# Reshaping a nanobody against a DksA/TraR zinc finger protein

The target is a DksA/TraR C4-type zinc finger domain-containing protein from the Terrabacteria group: MEATKISELRRALEQRQTEIQAEVDRMGDEIRSIGQDQGDEKGSLGNHFAEDGTNVTEAERLSTIGDDLREVLAQIEGAIGRLDDGTYGACQRCGKPINPERLEAFPYVAYDIDCQTILERENALRAGR

The starting binder is a nanobody of 124 residues: QVQLQESGGGLVQAGGSLRLSCAASEHLWSFLIMGWFRQAPGKEREFVAAIITIGDRTYYADSVKGRFTISRDNAKRTQYLQMSSLKPEDTAVYYCAAGLRVDYVGKPEEYKYWGQGTQVTVSS

A model of the two together, with the target as the first chain:
Amino acid sequence: MEATKISELRRALEQRQTEIQAEVDRMGDEIRSIGQDQGDEKGSLGNHFAEDGTNVTEAERLSTIGDDLREVLAQIEGAIGRLDDGTYGACQRCGKPINPERLEAFPYVAYDIDCQTILERENALRAGR
Amino acid sequence: QVQLQESGGGLVQAGGSLRLSCAASEHLWSFLIMGWFRQAPGKEREFVAAIITIGDRTYYADSVKGRFTISRDNAKRTQYLQMSSLKPEDTAVYYCAAGLRVDYVGKPEEYKYWGQGTQVTVSS
Repeated sequence: MEATKISELRRALEQRQTEIQAEVDRMGDEIRSIGQDQGDEKGSLGNHFAEDGTNVTEAERLSTIGDDLREVLAQIEGAIGRLDDGTYGACQRCGKPINPERLEAFPYVAYDIDCQTILERENALRAGR
Repeated sequence: QVQLQESGGGLVQAGGSLRLSCAASEHLWSFLIMGWFRQAPGKEREFVAAIITIGDRTYYADSVKGRFTISRDNAKRTQYLQMSSLKPEDTAVYYCAAGLRVDYVGKPEEYKYWGQGTQVTVSS
């Protein structure tokens, strides 16, 4: 991969990392706010049935989205780390070069297509029967 | 609370144009791939177009290439599907979707969050 292309890729990844980290932080604040008893009112009332299942469901939904965003962030951070240590473009499972067209399309991928398919199958088997 | 909301569907004559919009929550706007799929009655959900949110690389199904254009407006957290030269075969419910992983832009299984869909009907 050309040095100019690597530099542009790193910049794009770092910009996206900053944006996603900010969103993860905002979600953390939002979830905390939903679960937080505002000490001057809700805490003094001590009345948890007024907070009903709607708040719990919303917090669970936001928590799920937050976990997904942290996974996205981890993929980007992983790609930046591989650029830093010179391993970018090598499949993190088998060590073989990742197809350059795949990397150009999806600059954050850690695995070639075959290894990615294997890992997805393995994860599906672990998640359920 | 709606995380992806499509709009802009309707009835249009063949050869006409429509622009679909997909408003995303700020949370889903941070995802790596945004896509459009469509589903006609009795058929499986079909890939239409996608954009990778790093670098804005776009992908289109062969059946719509040259007629449809996907784009994004960051300020409005909205993606668009500009549809031109519409054909009766384009009649379907169109869905906006967001994905964490972008290994297979054309597979609906790679998209975790979906809108409710908007109907596009193209009459001859």

Residues are numbered sequentially along each chain, without an antibody scheme. All structures and binding outcomes here are computed predictions, and none comes from an assay.

The site on the target is mostly helical. It mixes charged residues such as Arg16, Glu23 and Asp68 with nonpolar ones such as Ile20, Ile65 and Val72, and includes a loop from Phe106 to Val109. The nanobody meets it with all three binding loops, CDR1, CDR2 and CDR3. Each mutant is compared with the current lead, initially the starting binder.

## 1. R57Y and Y113K

Should the R57Y, Y113K mutant bind worse than the current lead?

Yes, it is predicted to bind worse, so neither substitution stays. In CDR2, Tyr57 gives up the arginine's salt bridge to target Glu104. In CDR3, Tyr113 rests against target Ile65 and hydrogen-bonds to Asp68, whereas lysine finds no lasting partner. Either loss could explain the decline.

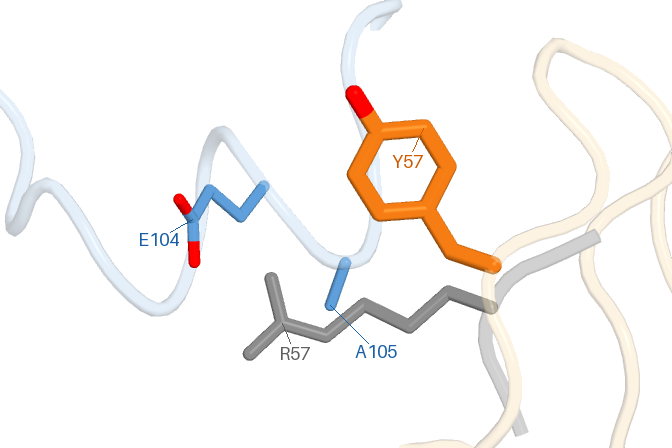
R57Y beside target Glu104 and Ala105, with the old side chain gray, the new one orange and target residues blue. These views use one predicted model apiece and draw its polar contacts as dashes; some don't hold up in repeat predictions, and the text doesn't count them.

## 2. I52F and Y104F

Are I52F and Y104F worth making?

Not for binding: little change is expected, and the current lead stays. Phe52 in CDR2 keeps contact with target Phe106 and adds Ala105. Phe104 in CDR3 still meets target Ile113 but lacks the hydroxyl that bonded to Thr117. The added contact may offset this and the hydrogen bonds lost elsewhere.

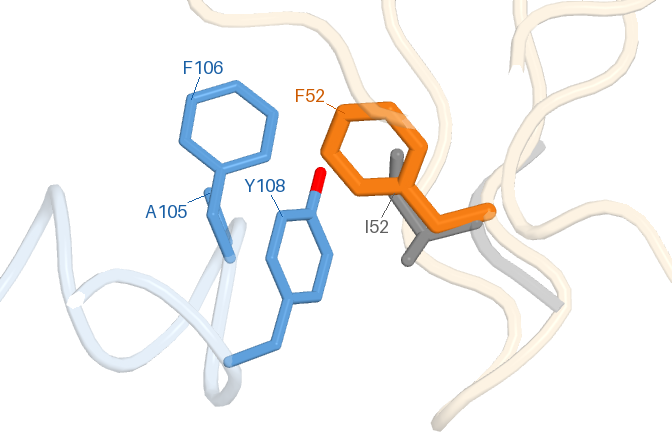
I52F with target Ala105, Phe106 and Tyr108.

## 3. E26Q and Y59L

Would you keep the E26Q, Y59L mutant or drop it?

Keep it; predicted binding improves, and it becomes the current lead. Glu26 in CDR1 puts a negative charge beside target Glu23. Neutral glutamine hydrogen-bonds to that glutamate and also touches target Arg26. In CDR2, Leu59 only grazes target Ala105, where tyrosine made firmer contact. Relief of repulsion is a plausible cause, though neither substitution is tested alone.

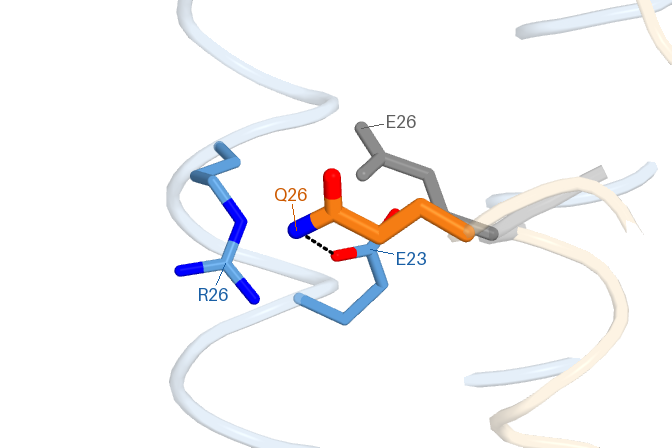
E26Q with target Glu23 and Arg26.

## 4. S30L and I52T

Should S30L with I52T weaken binding relative to the current lead?

No, binding is predicted to improve, and both carry forward. Leu30 in CDR1 retains serine's backbone hydrogen bond to target Arg16 and its contact with Glu23, while trading Leu69 for Glu19 and Ile20. Thr52 touches target Phe106 as isoleucine did. Fuller coverage of the helix may help, but the gain belongs to the pair.

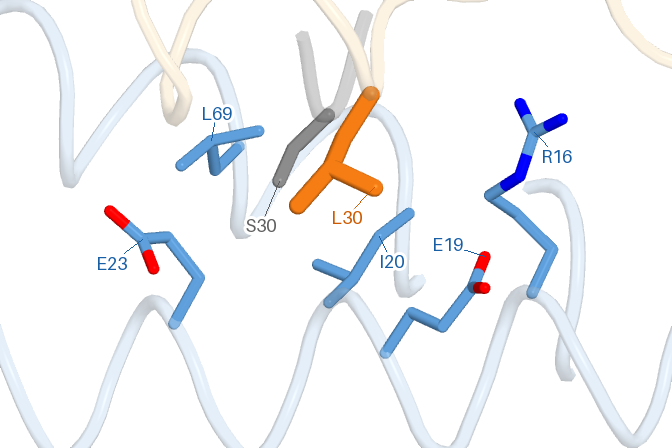
S30L with target Arg16, Glu19, Ile20, Glu23 and Leu69.

## 5. H27G and Y113R

What about H27G with Y113R: is it worth it?

Probably not; binding is predicted to fall. His27 in CDR1 hydrogen-bonds to target Glu23 and lies against Met27 and Ile65, all of which glycine scarcely reaches. Arg113 forms a salt bridge with target Asp68 but loses the tyrosine's contact with Ile65. The new charge pair apparently cannot make up for removing both rings.

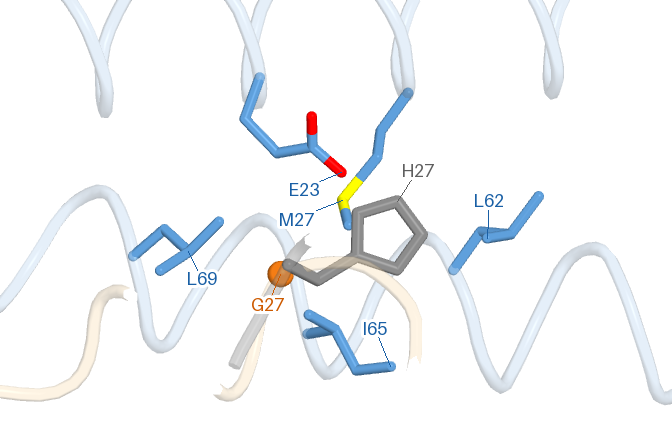
H27G with target Glu23, Met27, Leu62, Ile65 and Leu69.

## 6. I54Q and D103Q

Is the I54Q, D103Q mutant one to keep or to drop?

Drop it; modelled binding suffers badly. Ile54 in CDR2 sits against target Arg16, while glutamine only brushes that area. In CDR3, Gln103 removes a repulsion with target Glu120 but also the salt bridge to target Arg102. Binder Thr53 and Arg101 lose bonds too. Neutralizing an acid may be costly when it already has a positive partner.

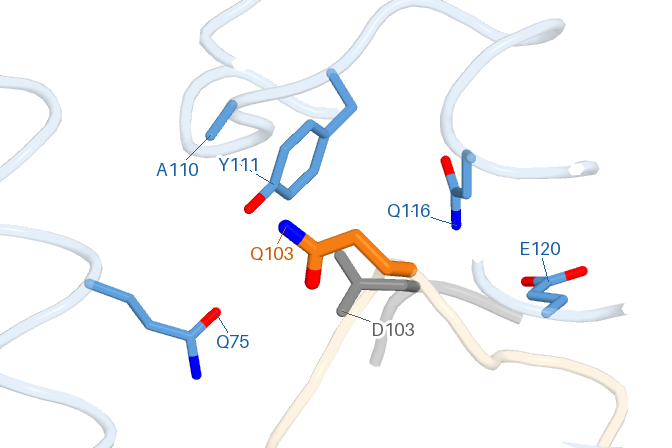
D103Q, with the old binder laid onto the new pose, near target Gln75, Gln116 and Glu120.

## 7. H27L and L30K

Would the H27L, L30K mutant be expected to bind worse than the current lead?

Yes, far worse in the prediction. Leu27 keeps contact with target Met27 and Ile65 but cannot supply histidine's hydrogen bond to Glu23. Lys30 meets the same helix residues as leucine, yet loses the backbone bond to target Arg16 and gains no salt bridge. The lost bonds may contribute, as may placing a charge against nonpolar target Ile20.

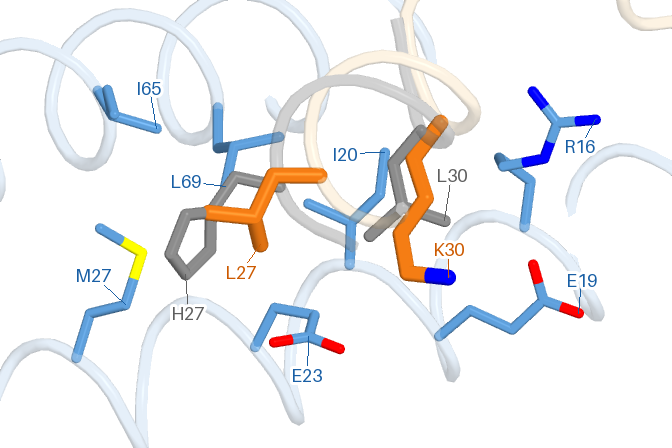
L30K and H27L with target Arg16, Glu19, Ile20, Glu23, Met27 and Ile65.

## 8. Q26W and Y104V

Is Q26W with Y104V worth adopting?

Probably not; weaker binding is predicted. Trp26 preserves glutamine's hydrogen bond and contact with target Glu23, and Val104 touches target Ile113 as tyrosine did. Small gains and a loss occur elsewhere, but the contacts do not explain the decline.

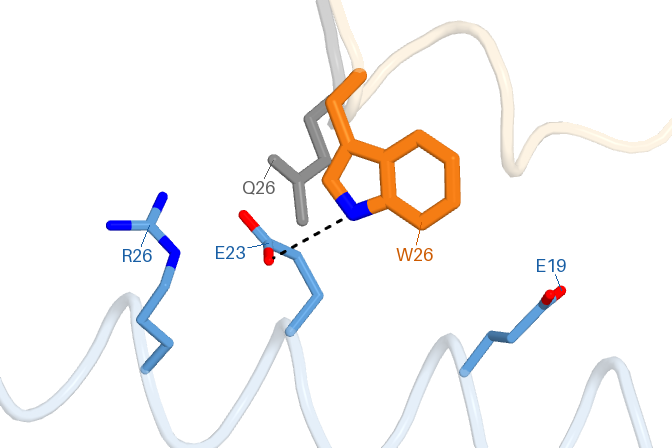
Q26W with target Glu19, Glu23 and Arg26.

## 9. L28D and L100E

Would you keep or drop L28D with L100E?

Drop it; computed binding falls sharply. Position 28 in CDR1 hardly reaches target Ile65 either way. Leu100 in CDR3 lies against target Asp68 and Glu71, and glutamate abandons both, plausibly through repulsion. The nanobody also shifts on the target, and its Gln26 loses hold of target Glu23.

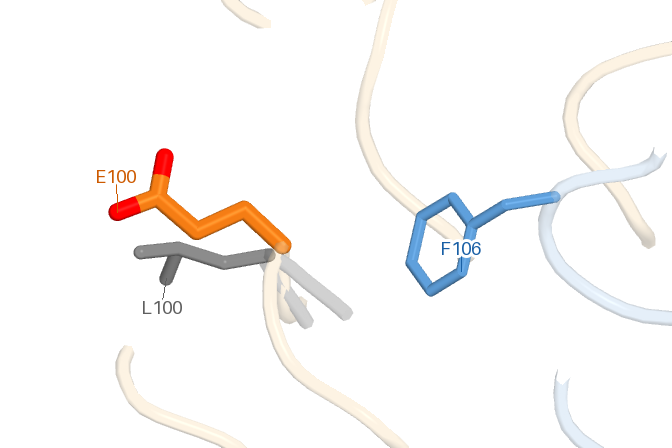
L100E near target Phe106, with the old binder laid onto the new pose.

## 10. R57N and L100K

Should the R57N, L100K mutant bind less well than the current lead?

No, it is predicted to bind about the same, and the current lead stands. Lys100 forms salt bridges with target Asp68 and Glu71, and Asn57 hydrogen-bonds to the backbone of target Ala105. However, binder Lys112 no longer rests against target Asp68. Salt bridges must repay the cost of taking charges out of water, which may limit their value here.

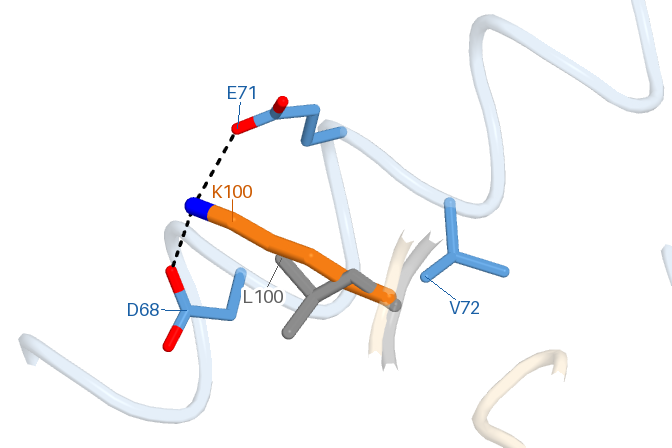
L100K with target Asp68, Glu71 and Val72.

## 11. G55T and L100N

Are G55T and L100N worth a place in the binder?

Probably, yes. A gain in binding is predicted, and this mutant becomes the current lead. Gly55 in CDR2 has no stable contact, whereas threonine hydrogen-bonds to the backbone of target Ala105 and touches Pro107. Asn100 trades leucine's contacts with target Asp68 and Glu71 for Val72. The new hold on the target loop may help, though the two contributions cannot be separated.

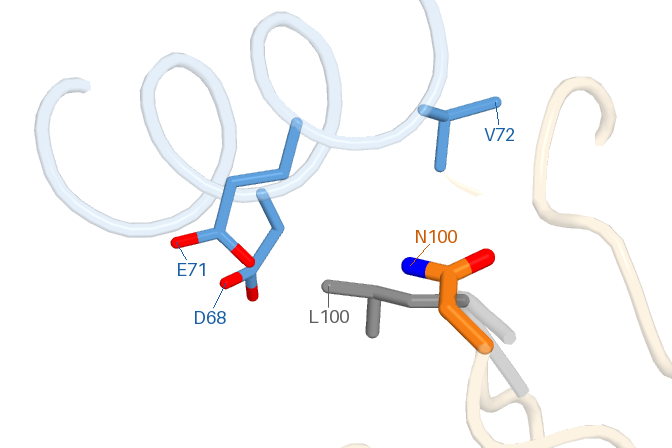
L100N with target Asp68, Glu71 and Val72.

## 12. L30F and Y113L

Should the L30F, Y113L mutant be kept or dropped?

Drop it; predicted binding is much weaker. Phe30 meets target Glu19, Ile20 and Glu23, just as leucine does. Leu113 loses both the tyrosine's contact with target Ile65 and its hydrogen bond to Asp68. That is the clearest loss, although the bulkier Phe30 may also fit less well.

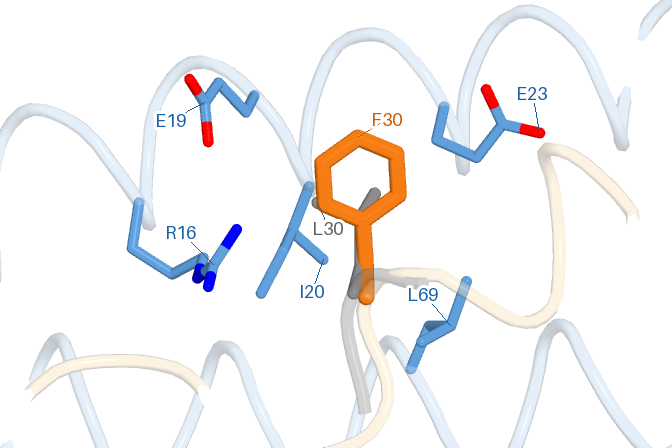
L30F with target Arg16, Glu19, Ile20, Glu23 and Leu69.

## 13. T53Q and R57W

Is T53Q with R57W likely to bind worse than the current lead?

No, about the same is expected, so the current lead remains. In CDR2, Gln53 replaces threonine's hydrogen bonds to target Arg16 with simple contact. Trp57 gives up the salt bridge to target Glu104 but reaches Phe106. That aromatic contact, and eased repulsion between binder Arg72 and target Arg16, may balance the losses.

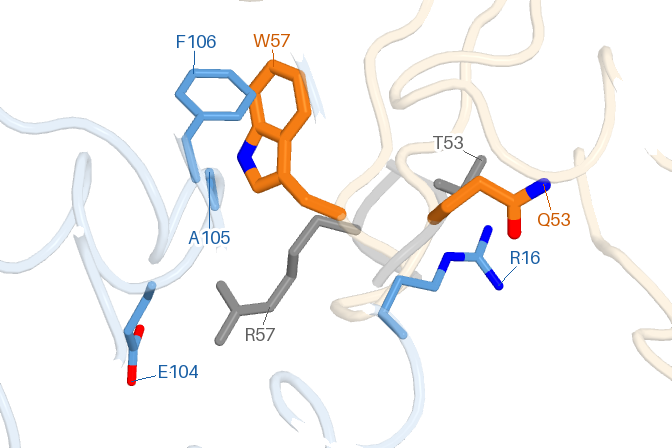
R57W and T53Q with target Arg16, Glu104, Ala105 and Phe106.

## 14. L32F and I33A

Would L32F with I33A be worthwhile?

Probably not; binding is predicted to drop. Phe32 in CDR1 keeps leucine's contacts with target Val72 and Tyr108 and adds Gln75 and Ile76. Ala33 loses isoleucine's faint touch on target Phe106. The contacts give no clear explanation; the ring may crowd the site, or Ile33 may support the binder's own loops.

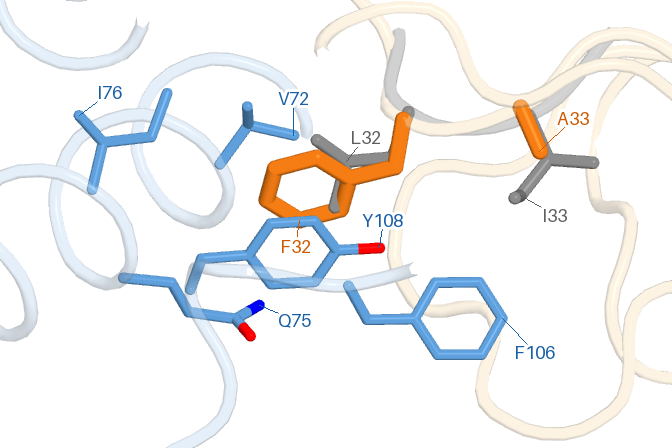
L32F and I33A with target Val72, Gln75, Ile76, Phe106 and Tyr108.

## 15. L32I and V102L

Would you keep the L32I, V102L mutant or let it go?

Let it go; modelled binding suffers greatly. Ile32 still meets target Val72 and Tyr108, and Leu102 in CDR3 retains valine's contacts with target Phe106 and Tyr108. Unchanged partners cannot explain so large a fall. One inference is that the surface around target Tyr108 is sensitive to side-chain shape.

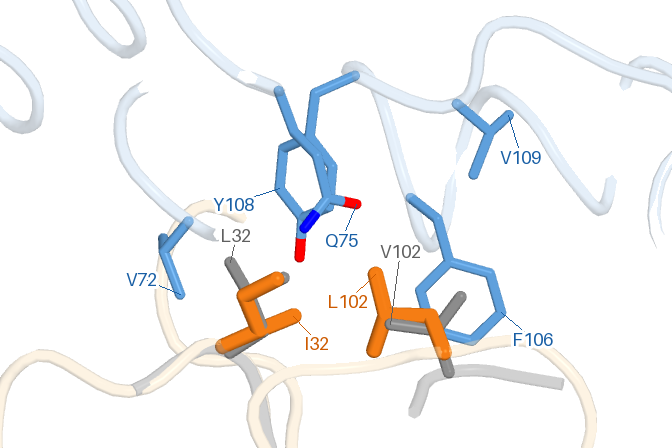
V102L and L32I with target Val72, Gln75, Phe106, Tyr108 and Val109.

## 16. T53P and Y113P

Should the T53P, Y113P mutant bind worse than the current lead?

Yes, it is predicted to be far worse. Pro53 keeps a backbone bond to target Arg16 and touches Phe106, but loses threonine's side-chain hydrogen bond. Pro113 loses hold of target Ile65 and Asp68. The nanobody shifts and several CDR1 contacts disappear, perhaps because proline's rigid backbone distorts the loops.

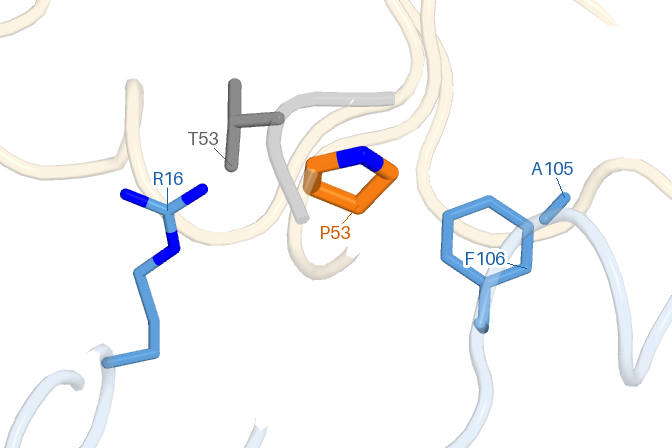
T53P with target Arg16, Ala105 and Phe106.

## Which design comes out best?

Mutant 11 does, carrying E26Q, S30L, I52T, G55T, Y59L and L100N. It is predicted to bind far better than the starting binder, and its interface is modelled with confidence.

Its sequence is: QVQLQESGGGLVQAGGSLRLSCAASQHLWLFLIMGWFRQAPGKEREFVAAITTITDRTLYADSVKGRFTISRDNAKRTQYLQMSSLKPEDTAVYYCAAGNRVDYVGKPEEYKYWGQGTQVTVSS

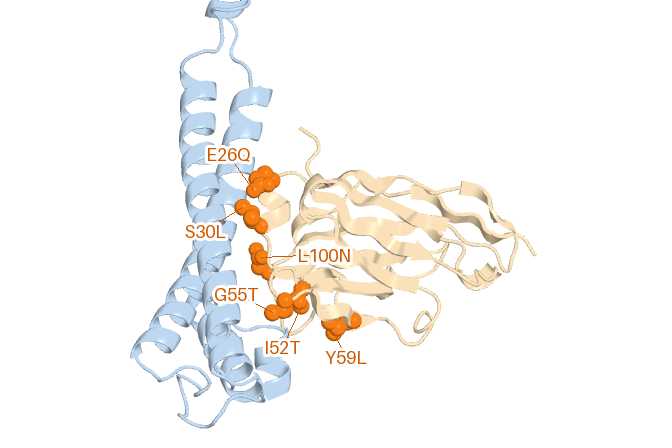
The final complex, with the target pale blue, the binder pale orange and side chains that differ from the start as orange spheres.

## What does this target want from a binder?

Because substitutions come in pairs, preferences at single positions are inferences. Along the target's helices, the predictions favor a CDR1 that combines hydrogen bonding with nonpolar contact. That means neutral Gln26 beside target Glu23, His27 bonding to that same glutamate, and Leu30 against target Ile20. In CDR3 they favor Tyr113, whose ring and hydroxyl serve target Ile65 and Asp68 together; every mutant replacing it fares worse.

Around the target's Phe106 to Tyr108 stretch, the predictions favor keeping the aliphatic shapes of binder Leu32, Ile54 and Val102, with small, polar Thr55 bonding to the backbone of target Ala105. They also favor retaining binder Asp103 opposite target Arg102. Binder positions 52 and 57 appear more tolerant, and position 100 accommodates leucine, lysine or asparagine.

The predictions argue against acidic side chains facing target Glu23, Asp68 or Glu71, against the proline pair at binder positions 53 and 113, and against assuming that a larger ring or an extra salt bridge will improve the fit.